Tuning a minibinder against a bacterial alkaline phosphatase

The target is a bacterial alkaline phosphatase: MKAITRPVFGNHDKGTTGGTDCSPDGSAYYRYFGAAAGVAGQGYYSFDLGSWHLIALNAECADVGGCGPGSPQETWLLSDLAAHPTACTLAFFHEPLFTSGHVGNNTEMTTFWQDLYAARAELVLNGHSHNYERFATQDPAGNLAPNGIREFVVGTGGEELGAFFTTQPNREAGNDTTYGVLKLTLHSTSYDWQFVPVAGQTYTDTGSAACH

The starting design is a 76-residue minibinder: MASPDGDVTVFIVMFADDDDDDDDDEERRRRRRRRPPGGLFLFPATNEEDSARLQRELLELLEYIIEIQIYLRRRR

Predicted starting complex, target first:
């Protein structure tokens, strides 16, 4: 067995299942990653990489006072987006607004999409659904939009893969039988994607787009 | 000014979010606790050498997690 050199975490950071790497208030997460993980107990934050602005949102809405209009997280998000009006922007959070998996679409994420779309964000990256999907650029209602958001669902990281149920409109790529990671190359005004499968598996997905 | 565009690589990984929490097998829970917690993560790489190393390490970690999942299912 290979040693793990870099522990990783997500919604278990709230201690929902118990464990040495999880605590009920998420304090292990904040101690390990320090100030880059934002204010303790909130689980949402942003940072820049090159000319890109990257936003982590917390999809555990009940833990942070909601995800809807006027919530503390939404208020923070609007202020953060306004402070970065010219960046290519991506957001990442656990639950997808759109998915073809059995978990179904999560409309609690609609307010995030409305705010991100109004700010002309490029990408939303999600997990939760145990498969891989890439969508065309869409508005928050799931209509094609040239200034819309490209969603990637990347739930392919070791949990038992889940079959697609009903293929969502505007899906451009999908695979439900391959484990892997998503690699993004962020250029100053464009981005490339590549789905990279684990050893012994062969599905890939590659492409590029300009920031809008 | 003729600076080339800088590239930043990020990897997006969802490590296993194990649904076996409904099982009351204490040994299974202890093994889950010894691996990374589940969830969605983003890992930046600052250059091509770091990107290649990080990609290899993340894929190896993922293969390890898959092996744990197979082991846990066989104990049922």

The site is a largely hydrophobic set of target strands and their neighboring loops. The binder's first strand pairs backbone to backbone with target L182, L184 and L186, its second strand rests near target L49 and F92, and its second helix reaches across target V196 and V198 toward the G157 to E160 loop.

All structures and outcomes here are computer predictions, with nothing measured in a lab. Each variant is made from the best design so far, the parent. The modelled binder repositions in every variant, so contacts can change far from a mutation.

The D5K/F11S variant is predicted to be a far weaker binder than its parent. Binder position 5 makes no lasting contact either way. The F11 ring lies against target K183, which serine only grazes, and binder V10, I12 and L42 each lose a hydrophobic contact. Removing the ring probably loosens the strand, though the two mutations aren't tested separately.

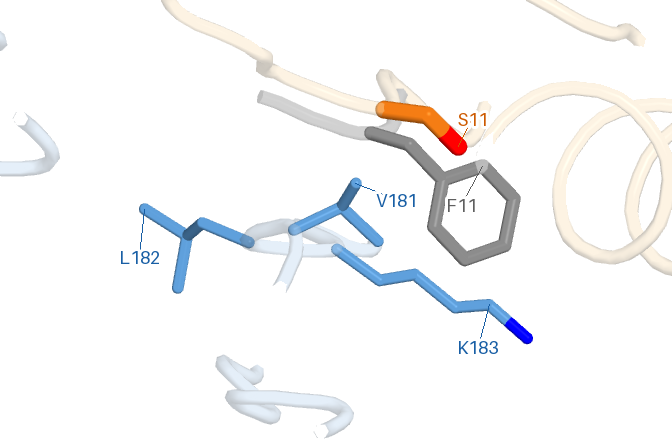
F11S beside target V181, L182 and K183, with the old side chain in gray, the new one in orange and target residues in blue. Here and below, any dashes link polar atoms that lie close in one sampled model; the discussion ignores those that don't recur across predictions.

Within the binder, V8W/A16Y/F41V leaves predicted affinity about the same, and the parent stays. Tryptophan keeps valine's contact with target L49 and its backbone bond to L186, suggesting room at position 8. Binder residue 16 remains marginal, while residue 41 trades target V8 for Y29.

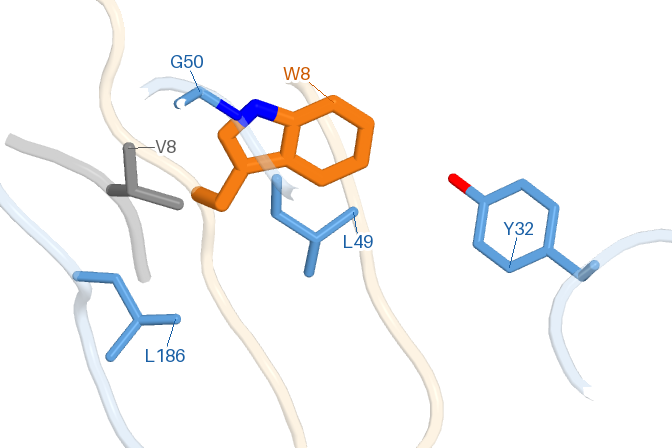
V8W with target Y32, L49, G50 and L186.

One would expect T9D/L62V to bind more tightly, and it becomes the parent. Binder T9 simply leans on target K183, whereas aspartate adds a salt bridge to that lysine and a hydrogen bond to target T185. The smaller V62 gives up target G180 but keeps G157 and V198, and binder L40 gains target F92. The charge pair is an appealing explanation, but either mutation could be responsible.

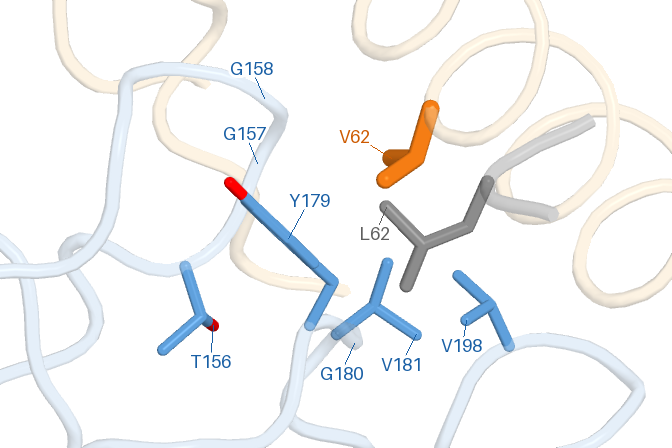
L62V with target T156, G157, G158, Y179, G180, V181 and V198.

F11Y/I12L is modelled as about as effective a binder as the parent, and is set aside. Tyrosine preserves an aromatic ring against target K183. Leucine keeps isoleucine's contacts with target L125 and V154 and the backbone bond to L182, but no longer nestles against L182 and L184. Staying hydrophobic may be enough here.

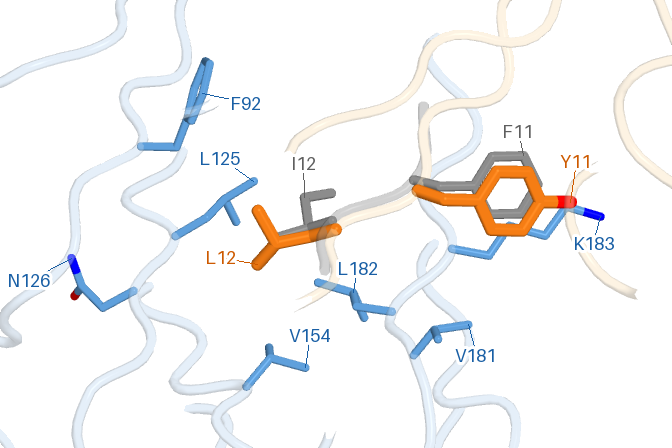
I12L and F11Y with target F92, L125, N126, V154, V181, L182 and K183.

The I12L/M14D change does little to computed affinity and isn't kept. Leucine behaves as before. Binder D14 retains methionine's contacts with target G127, G155 and G157, and adds hydrogen bonds to target H94 and the H128 backbone. Those bonds may only repay the cost of taking a charge out of water.

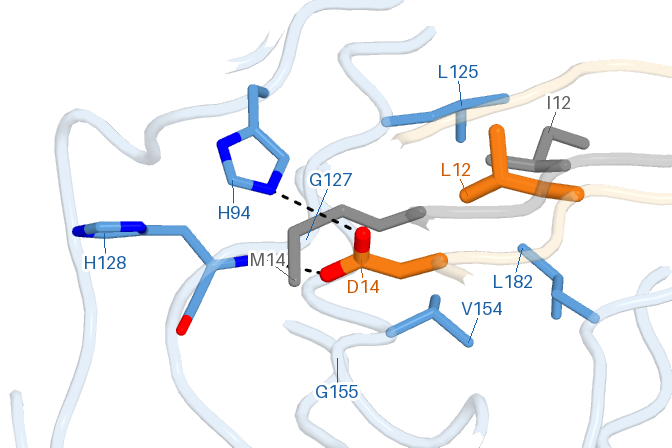
M14D and I12L with target H94, L125, G127, H128, V154, G155 and L182.

F11D/P36L/R56F is expected to bind far more weakly than the parent. Binder P36 touches target Y29 and F33, which leucine abandons, while position 56 stays off the interface. D11 hardly reaches target K183 despite its opposite charge. As with F11S, binder V10 loses target L184 and binder I12 loses target V154, which points toward the missing ring without isolating it.

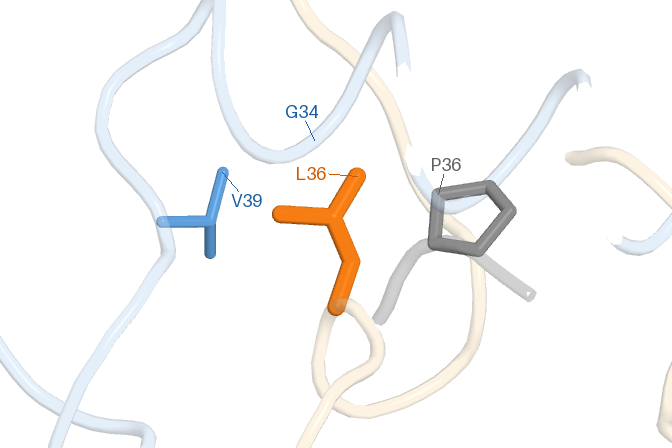
P36L near target G34 and V39, with the old binder superimposed on the new pose.

As a variant of the parent, D18E/D22N/I68P is predicted to bind about equally well, so nothing carries forward. Binder D18 only skims target E159. Glutamate gains a backbone hydrogen bond there but brings like charges together, effects that may cancel. Binder positions 22 and 68 have no persistent target contact before or after.

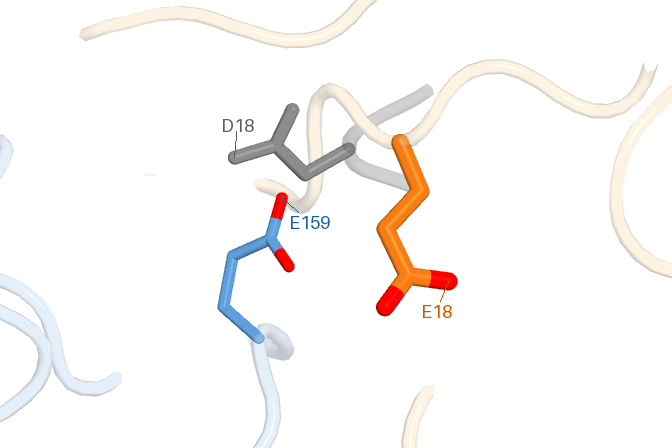
D18E near target E159, with the old binder overlaid on the new pose.

D7A/Q55E leaves modelled affinity roughly unchanged and isn't adopted. Alanine still touches target H187 but loses aspartate's hydrogen bond to it, and binder D5 forms one instead. On the helix, E55 keeps glutamine's contact with target V196 and adds a salt bridge to target K183, with no clear net benefit.

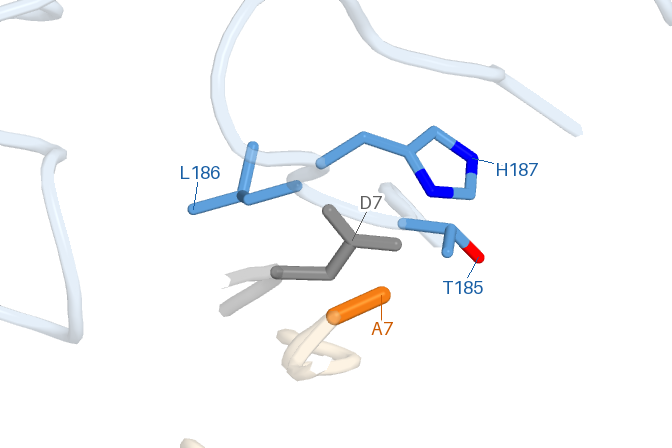
D7A with target T185, L186 and H187.

One would expect V8I/A16P to bind about as tightly as the parent, which remains in place. Isoleucine repeats valine's contacts with target L49 and L186, and proline sits against target G158 and E159 as alanine does. With the same partners throughout, a tie makes sense.

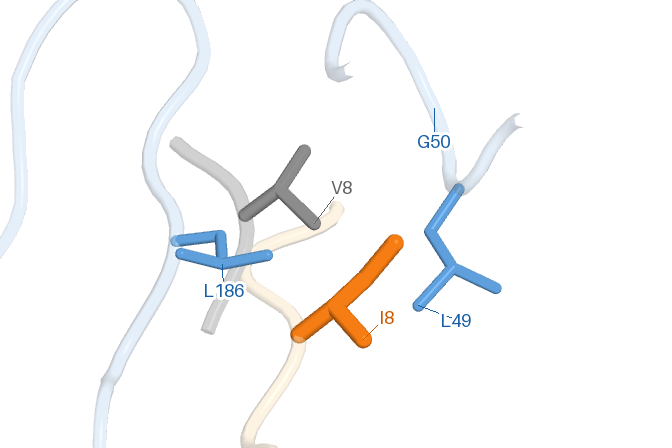
V8I with target L49, G50 and L186.

D18R/R35K is computed to be about as strong a binder as the parent and is left behind. Arginine could in principle pair with target E159, but R18 loses even aspartate's faint contact. Binder position 35 engages the target with neither side chain. A complementary charge seems to offer little unless it is held near its partner.

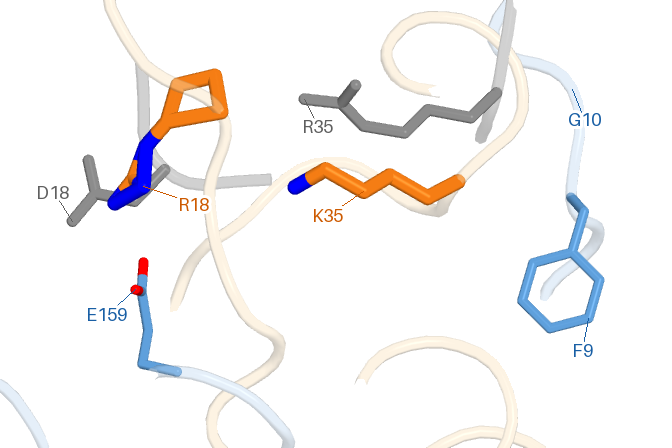
D18R and R35K with target F9, G10 and E159, the old binder superimposed on the new pose.

The D7A/F11Y change makes little difference to predicted affinity, and the parent stands. Alanine again loses the hydrogen bond to target H187, which appears dispensable. Tyrosine again takes phenylalanine's place against target K183, suggesting that either ring will serve.

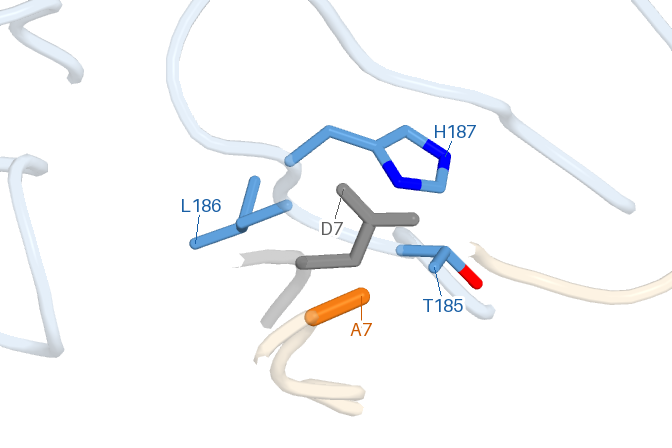
D7A alongside target T185, L186 and H187.

M14D/A16P/Q55E is expected to bind more tightly and becomes the parent. Binder D14 adds its hydrogen bonds to target H94 and the H128 backbone, P16 keeps alanine's place by target G158 and E159, and E55 bridges to target K183. Elsewhere, binder L40 gains target H94 and binder Q69 hydrogen-bonds to target E159, while binder I12 loses target V154.

Each of these mutations has appeared in a tied variant with a different partner. Small benefits may be adding up, or the earlier partners may have masked them, so no single mutation gets the credit.

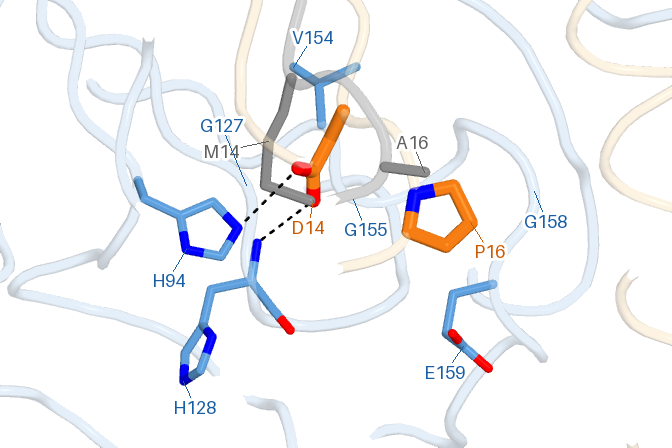
M14D and A16P with target H94, G127, H128, V154, G155, G158 and E159.

V8Q/P36F/L40Y is predicted to be a weaker binder than this parent. Glutamine preserves valine's contacts with target L49 and L186, and binder residue 36 moves from target F9 to Y29. Y40 keeps leucine's contacts with target F92, F93, H94 and N126, and adds L125, G127 and hydrogen bonds to the target backbone. The richer contacts don't explain the decline, though placing polar groups against hydrophobic surfaces might.

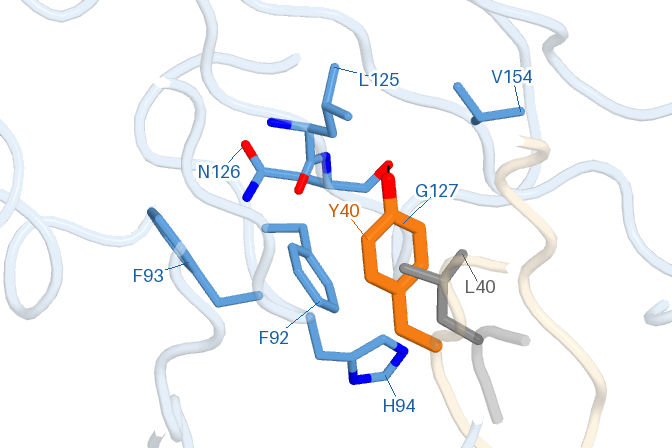
L40Y with target F92, F93, H94, L125, N126, G127 and V154.

Within the binder, F11I/I12Q/I65R sharply decreases modelled affinity. I11 still touches target K183 and adds V181, but has no ring. Q12 hydrogen-bonds to the target's N126 backbone while surrendering isoleucine's hydrophobic contacts with L182 and L184. R65 exchanges target G158 for a bond to the G157 backbone and a salt bridge to E159.

Meanwhile the binder's first strand loses its D9 salt bridge, along with contacts from V10 to target L184 and from V13 to target V181. The new polar bonds apparently cannot make up for a poorly seated strand.

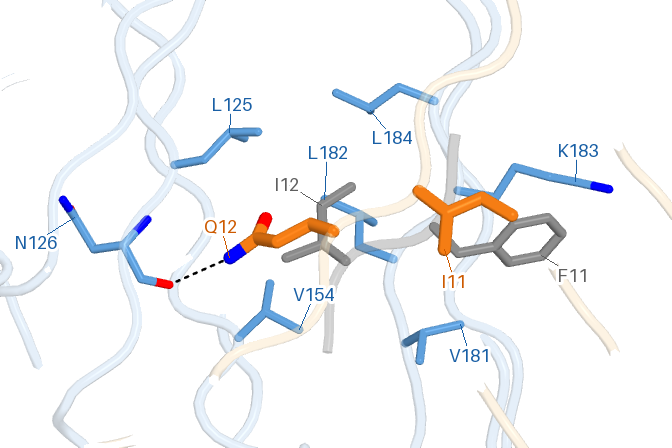
I12Q and F11I with target L125, N126, V154, V181, L182, K183 and L184.

One would expect L54Q/L59F to bind far more weakly than the parent. Binder L59 fits against target V181, V196 and V198. Phenylalanine loses V198, and binder E55 comes away from V196, so the larger ring may displace the helix. Binder position 54 has no lasting target contact either way, but a polar residue there could unsettle the binder's own fold.

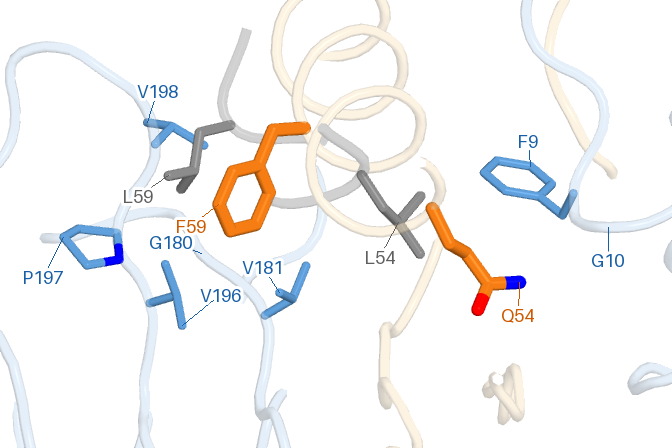
L59F and L54Q with target F9, G10, G180, V181, V196, P197 and V198.

The best design overall carries T9D/M14D/A16P/Q55E/L62V. It is predicted to bind far better than the start, with a confidently modelled interface: MASPDGDVDVFIVDFPDDDDDDDDDEERRRRRRRRPPGGLFLFPATNEEDSARLERELLELVEYIIEIQIYLRRRR

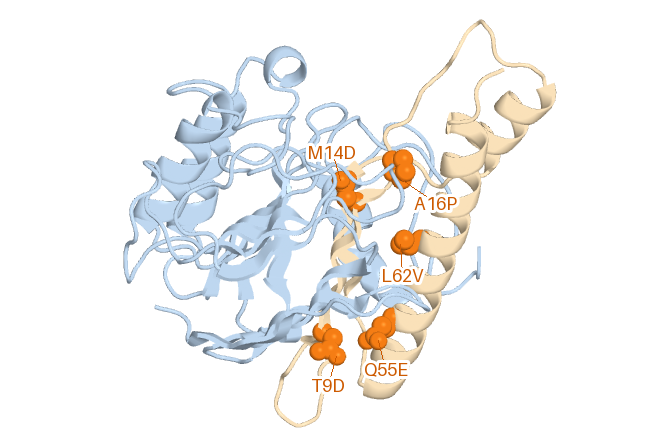
The final complex, with the target in pale blue, the binder in pale orange and side chains that differ from the start as orange spheres.

For this target, the predictions favor a binder strand paired with target L182, L184 and L186, with hydrophobic side chains at binder positions 10 and 12 and an aromatic ring at 11 against target K183. Around that core, they favor acidic residues with partners in reach: binder 9 and 55 for target K183, and binder 14 for target H94 and the H128 backbone, though these gains come only in combinations. The favored design also keeps aliphatic residues at binder 40 and 42 near target F92, and at 59 and 62 near target V198. Binder positions 7, 16 and 18 look permissive, and 8 accepts larger hydrophobic side chains.

The predictions disfavor variants that remove the ring at binder 11, put glutamine at 12, or bring large aromatics to 40 or 59, although each has companion mutations that may share the blame. Extra hydrogen bonds and salt bridges look worthwhile only while the strand and helix keep their hydrophobic fit.